Changing a minibinder against a putative restriction endonuclease domain

The starting design is a helical minibinder of 66 residues, and modelling finds no reliable way for it to sit on its target, a putative restriction endonuclease domain-containing protein from Actinomycetes.

Target sequence: MFVTPQASFHMRALSLLESGLRRTLPGDLRVRREMSVVLGRAQRPEPDLIVIRASAEQDPGQTFYRAEDVLLVAEVVSPESRDRDRKRKPLLYAEAGIPHFWLVENDSGHPVVNAYKFDEVTRSYVIIGVHQEILKTSVPFTVDIDLTEIDLL

Starting binder sequence: MDDFDDYDDYLAYAIELGFTEEELEEILREDAEIYREAGFSPEDARERAMQNFLIRGERLARRRRQ

Predicted structure:
């Protein structure tokens, strides 16, 4: 099995987001990294990070979550998969109706978080916010992350 | 799935999907406003809005045909 090397930015951005989300996350939600999500017919991506309903956690041995239990998917763009991350993955998640999608880009070592919301009328993701230095919002839930802290990781 | 090089590439794609140029421009304007509010220059904001069209244009087109 071949494993593609991960850039330092990718790993640090995920660590920052995971700990930052957990700090303010409502008690009925959980953060997970690199777990399979069943989107339906033979589609089981492993998003970089997800936020799920706590009720979806049924068994410590479970190896997947279902799309209806996923509130947010976040993907950190890598150079070798940039077009796929910007085009194909959002289409997959929108097809499954996942309410929120974050695309995290590397701007000279600094995270840029593009926040998309699923629009039920068009059934597509619409950009609703772009966050640099500070990611502070109440949508999809309370988030307050100092993105500059990536420099300490 | 590939990077489009300029506006004409995005327009050709939009026309293939069934949009008019005016419809594409409205979509780009709305998305670019979000980027401008985040501090991006007008040129960068428009470029990012064009890339966003790759994310949702096909689904918007399917919706309009139904």
């Amino acid at each position: 099995m071949f494993v593609t090397p991960q850039a330092s930015f990718h790993m640090r951005a995920l660590s920052l987001l995971e700990s930052g989300l957990r700090r303010t996350l409502p008690g009925d939600l959980r953060v997970r990294r690199e777990m399979s999500v069943v989107l339906g017919r033979a589609q089981r991506p492993e998003p970089d990070l997800i936020v799920i309903r706590a009720s979806a956690e049924q068994d410590p041995g479970q190896t997947f979550y279902r799309a209806e239990d996923v509130l947010l998917v976040a993907e950190v763009v890598s150079p070798e998969s940039r077009d796929r991350d910007r085009k194909r993955k959002p289409l997959l998640y929108a097809e499954a109706g996942i309410p929120h999608f974050w695309l995290v880009e590397n701007d000279s070592g600094h995270p840029v978080v593009n926040a998309y919301k699923f629009d039920e009328v068009t059934r597509s993701y619409v950009i609703i916010g772009v966050h640099q230095e500070i990611l502070k919002t109440s949508v999809p839930f309370t988030v307050d992350i100092d993105l500059t802290e990536i420099d300490l990781l | 799935m590939d990077d489009f090089d300029d506006y004409d590439d995005y327009l050709a794609y939009a026309i293939e999907l069934g949009f008019t140029e005016e419809e594409l421009e409205e979509i780009l304007r709305e998305d670019a406003e979000i980027y401008r509010e985040a501090g991006f220059s007008p040129e960068d904001a428009r470029e990012r809005a064009m890339q966003n069209f790759l994310i949702r244009g096909e689904r918007l087109a399917r919706r309009r045909r139904q």

Every structure and binding outcome here is computed rather than measured. All changes are to the binder, and each mutant is built from, and compared with, the best design so far.

1. Q: What is A38L likely to do to binding? A: Likely diminish it. Leucine adds greasy bulk to the binder's second helix, but neither version settles on the target, so no contact explains the decline. A38 stays.

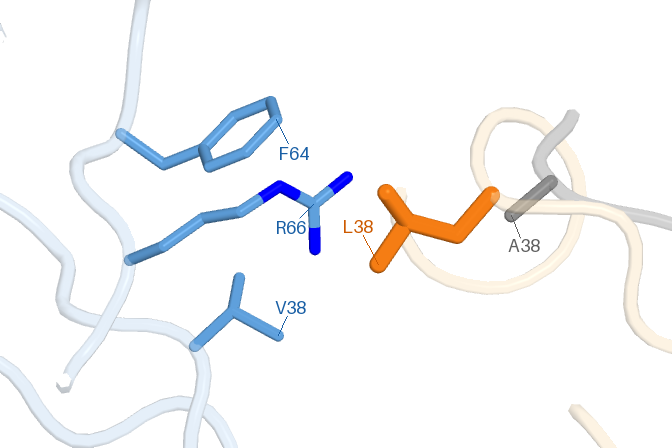
A38L with the old binder laid onto the new pose, showing the old side chain in gray, the new in orange and target V38, F64 and R66 in blue. Throughout, dashed lines are the polar contacts of just the one model drawn; the text goes by what most predictions agree on, which may be fewer bonds.

2. Q: If I introduce L54Q, does binding go down? A: No, it is predicted to hold about steady. A polar amide replaces a hydrophobic side chain in the third helix, and the binder's placement remains uncertain. The starting design stands.

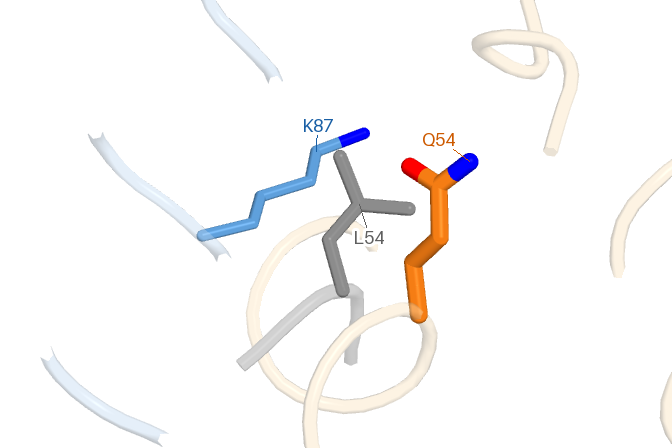
L54Q, shown with target K87.

3. Q: Would D2A+R48F+R59D disrupt binding? A: Yes, predicted binding suffers. The mutant removes an acid from the N-terminal loop and swaps two third-helix arginines for an aromatic ring and an acid. With no dependable pose before or after, the cause is unclear. None is kept.

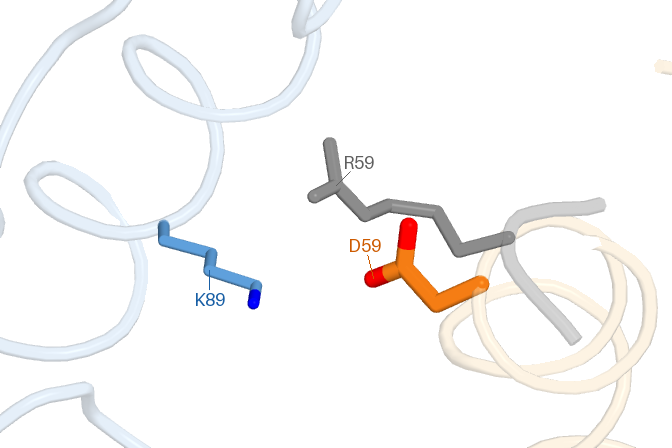
R59D and target K89, with the old binder laid onto the new pose.

4. Q: I can only afford mutants that improve binding. Does Y35W qualify? A: It doesn't; predicted binding goes down. Tryptophan puts a larger ring on the second helix and gives up the tyrosine hydroxyl. There is still no trustworthy interface to explain the result, and Y35 stays.

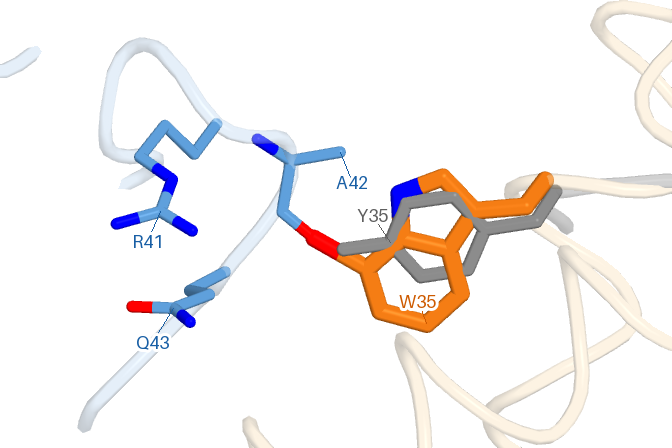
Y35W and target R41, A42 and Q43, with the old binder laid onto the new pose.

5. Q: Any binding penalty from N52D? A: None; the prediction is a bonus. The binder now takes a definite position, with D52 in its third helix lying against target Y116 and hydrogen bonding to it. A carboxylate is a strong acceptor for a tyrosine hydroxyl, which may help fix the pose. N52D is carried forward.

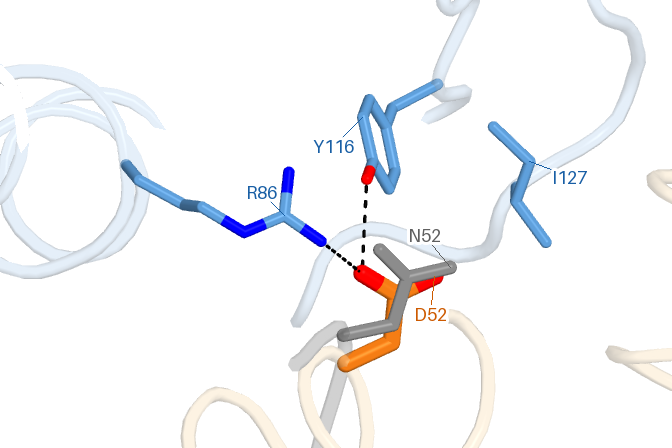
N52D with target R86, Y116 and I127.

6. Q: What is I34V+Y35F likely to do to binding? A: Likely diminish it greatly. In the second helix, I34 rests on target I127, I128 and G129, while Y35 covers target I127 and V130 and hydrogen bonds to target Y116. The mutant has no reliable pose. Phenylalanine cannot make that bond, a plausible cause, though the two changes are not separated here. Both are dropped.

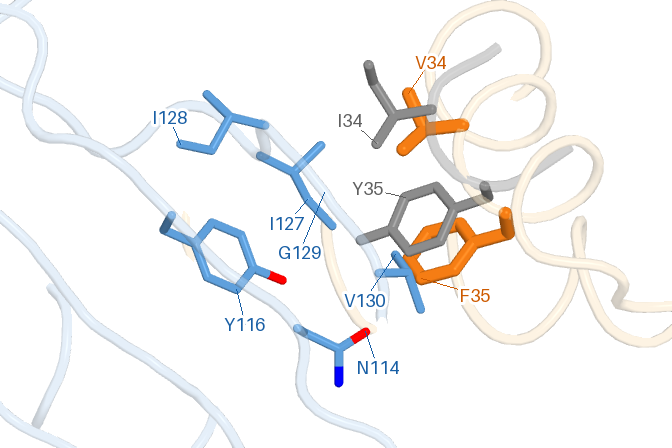
I34V+Y35F with target N114, Y116, I127, I128, G129 and V130.

7. Q: If I introduce I55Y, does binding go down? A: Yes, it is predicted to drop. I55 in the third helix fits against K87 and L91 on a target helix, and with tyrosine the placement becomes uncertain. The ring may be too large for this spot. The change is discarded.

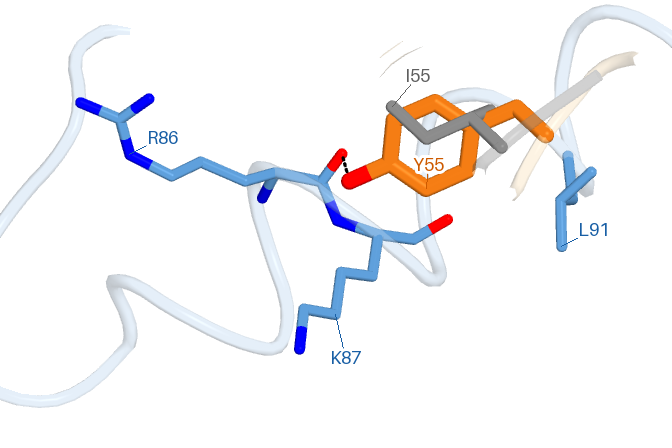
I55Y with target R86, K87 and L91.

8. Q: Would D31E+F40N disrupt binding? A: Yes, severely, by the prediction. D31 in the second helix touches target I127, and F40 in the following loop lies on target V130. The mutant no longer docks convincingly. A polar asparagine is a poor partner for valine, but the longer acid could also contribute. Neither is kept.

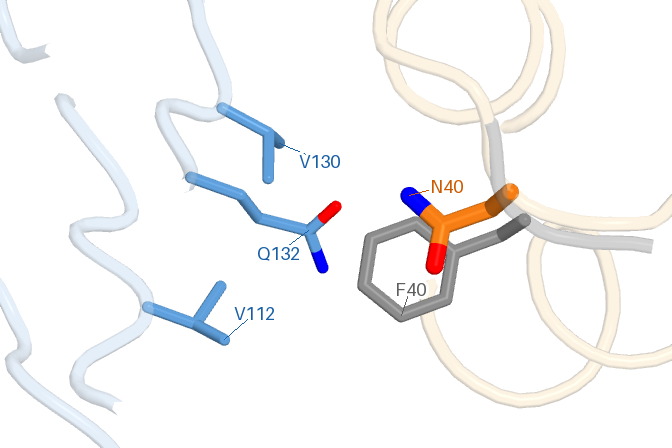
F40N with target V112, V130 and Q132.

9. Q: On a budget that covers only improvements, does F40L qualify? A: It doesn't; modelled binding falls. Leucine keeps this loop position hydrophobic, yet the pose that holds F40 against target V130 is no longer dependable. The broad, flat ring may matter as well as its greasiness. F40 stays.

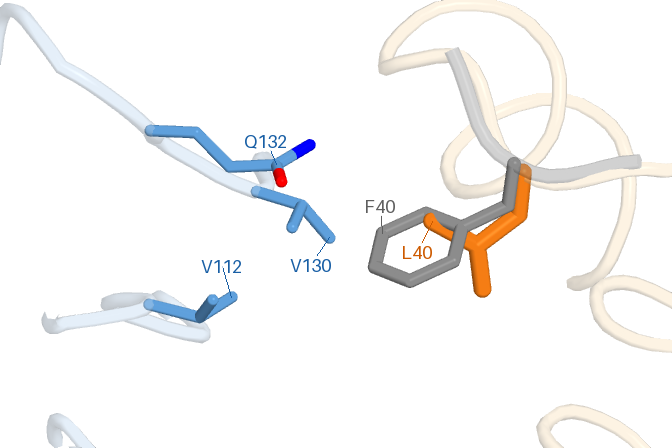
F40L with target V112, V130 and Q132.

10. Q: Any binding penalty from R56Q+R59D+R63Y? A: Yes, a predicted penalty. Along the third helix, R56 grazes target S124, Y125 and V126, and R63 rests on target V121. R59 forms a salt bridge with target E95, hydrogen bonds to the backbone of target L91 and R123, and touches target S124. The mutant's position is unresolved. An aspartate could repel target E95, but no change is tested alone. All are dropped.

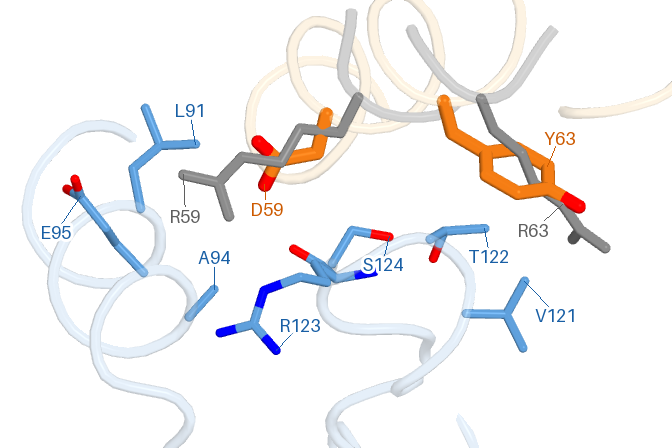
R59D+R63Y with target L91, A94, E95, V121, T122, R123 and S124.

11. Q: What is M1E+R48K+R56Y likely to do to binding? A: Likely weaken it sharply. M1 has no lasting target contact and R56 only a faint one. R48 in the third helix pairs with target E105 and hydrogen bonds to target N114, despite the nearby positive charge of target R86. The mutant lacks a reliable pose. Lysine may not reproduce arginine's reach, though the other changes could be responsible. None is kept.

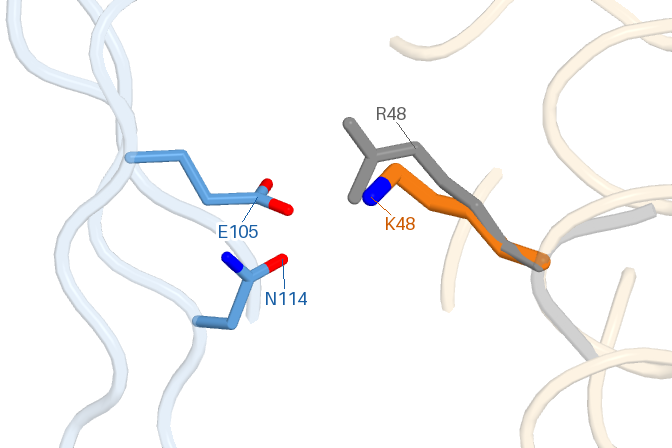
R48K and target E105 and N114, with the mutant laid onto the earlier design's pose.

12. Q: If I introduce I55V, does binding go down? A: No, it is predicted to rise substantially. Valine meets the same target residues as isoleucine, K87 and L91, so the contacts alone don't explain the gain. Together with the tyrosine result, it suggests a tight space where one carbon fewer lets the helix seat better. I55V joins N52D in the best design so far.

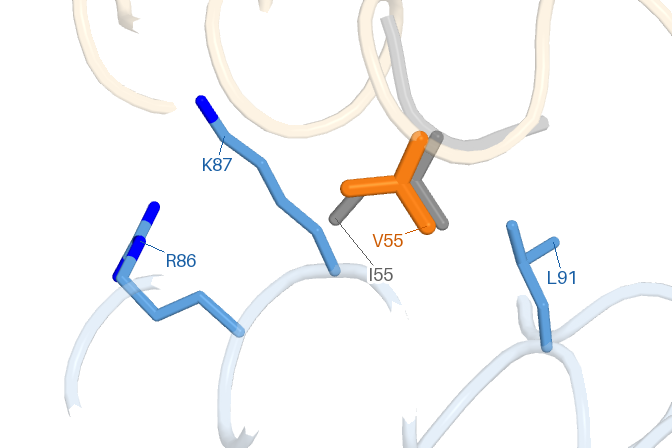
I55V with target R86, K87 and L91.

13. Q: Would D2S+D3E+R56L disrupt binding? A: Yes, the predicted loss is large. In the N-terminal loop, D2 brushes target K87 and D3 forms a salt bridge with it, while R56 now lies against target S124. No convincing pose survives. Weaker charge pairing, or a greasy leucine beside a polar serine, could each play a part. All are discarded.

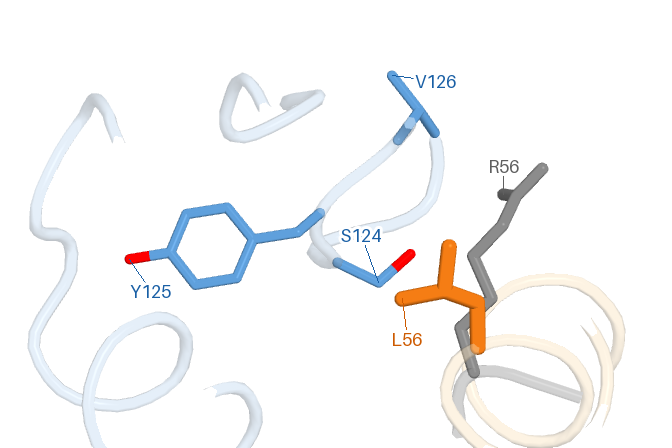
R56L with target S124, Y125 and V126.

14. Q: If I can pay only for better binders, does I34V+A38G qualify? A: It qualifies; predicted binding goes up. V34 keeps the contacts with target I127, I128 and G129. G38 gives up alanine's contact with target V130 but retains the backbone hydrogen bond to target Q132. Elsewhere, F40 leaves target Q132 and reaches target V112, and R48 loses its bond to target N114. Smaller side chains may let the second helix settle differently, though neither change can be credited alone. Valine's acceptability here also points toward Y35F as the trouble in mutant 6. Both changes are carried forward.

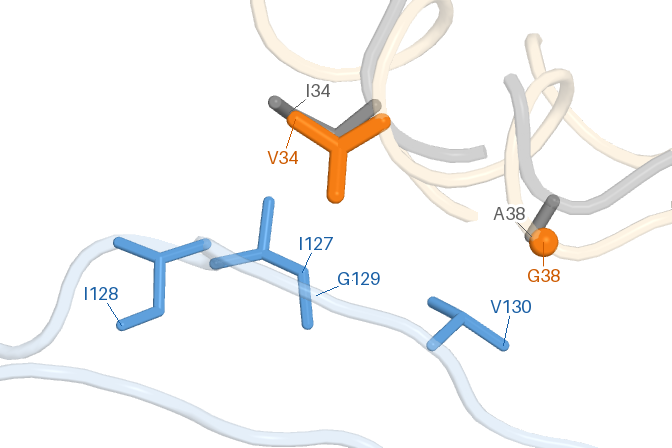
I34V+A38G with target I127, I128, G129 and V130.

15. Q: Any binding penalty from Y35Q? A: Yes, a heavy one is predicted. Y35 hydrogen bonds to target Y116 and covers target I127 and V130; with glutamine, the pose becomes unreliable. Glutamine can hydrogen bond but has no ring, while phenylalanine has the ring but no hydroxyl, so the site seems to want both. Y35 stays.

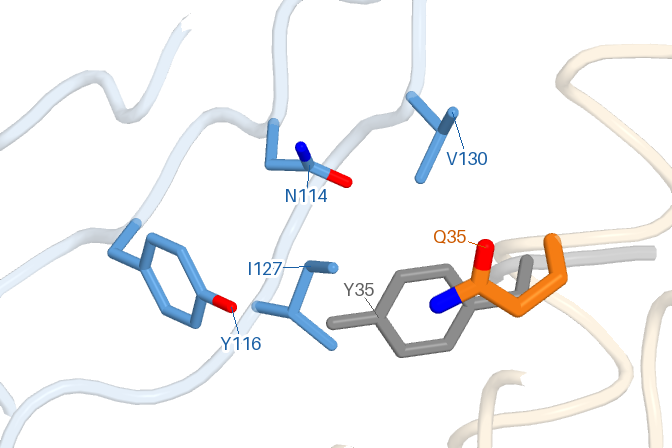
Y35Q with target N114, Y116, I127 and V130.

16. Q: What is Q51E+E58I+R59A likely to do to binding? A: Likely enhance it. Two third-helix positions with no lasting target contact now engage: E51 forms a salt bridge with target R86, and I58 lies against target L91. A59 only skims the surface, giving up arginine's backbone hydrogen bonds and its salt bridge to target E95, and R63 leaves target V121. The new charge pair and hydrophobic contact may outweigh those losses, but the individual effects are unknown. All three are kept.

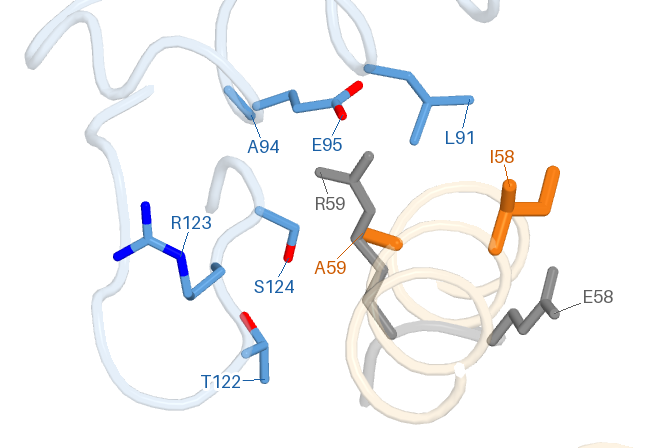
E58I+R59A with target L91, A94, E95, T122, R123 and S124.

Mutant 16 is the best design overall, carrying I34V+A38G+Q51E+N52D+I55V+E58I+R59A. It has a confidently modelled interface and is predicted to bind far better than the start.

Final binder sequence: MDDFDDYDDYLAYAIELGFTEEELEEILREDAEVYREGGFSPEDARERAMEDFLVRGIALARRRRQ

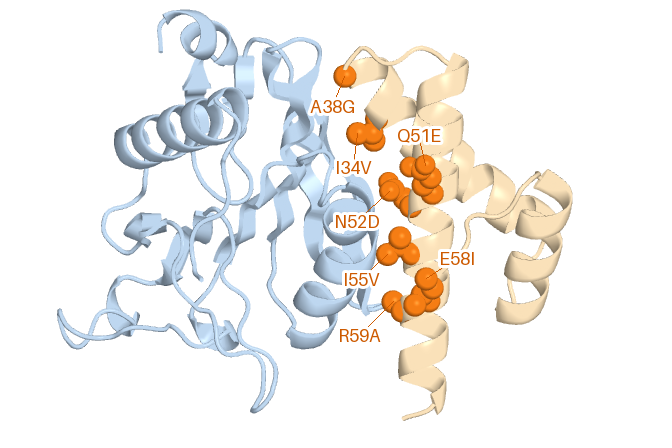
The whole final complex, with the target pale blue, the binder pale orange and side chains that differ from the start as orange spheres.

What does this target want from a binder? On its strands, the predictions favor two hydrogen-bonding partners for target Y116: an aspartate at binder position 52 and a tyrosine at 35. Around them, binder D31, V34, Y35 and F40 cover the largely hydrophobic patch of target V112 and I127 to V130, with an aromatic ring preferred at 40. Glycine at binder position 38, introduced together with V34, bonds through its backbone to target Q132.

On the target's helical side, the predictions favor a compact valine at binder position 55 against target K87 and L91. The best design also sets I58 on target L91 and matches charges, binder E51 to target R86 and binder R48 to target E105, although R48 remains near positive target R82 and R86. Binder R56, L60 and R63 line the edge at target T122 and R123, and the salt bridge to target E95 appears dispensable.

The predictions argue against bulk at binder position 55, losing the ring or probably the hydroxyl at 35, and replacing F40 with leucine. Every mutant that replaces R48 or R56, or puts aspartate at 59, is also predicted to bind worse, but those changes always come with others, so that warning is less certain.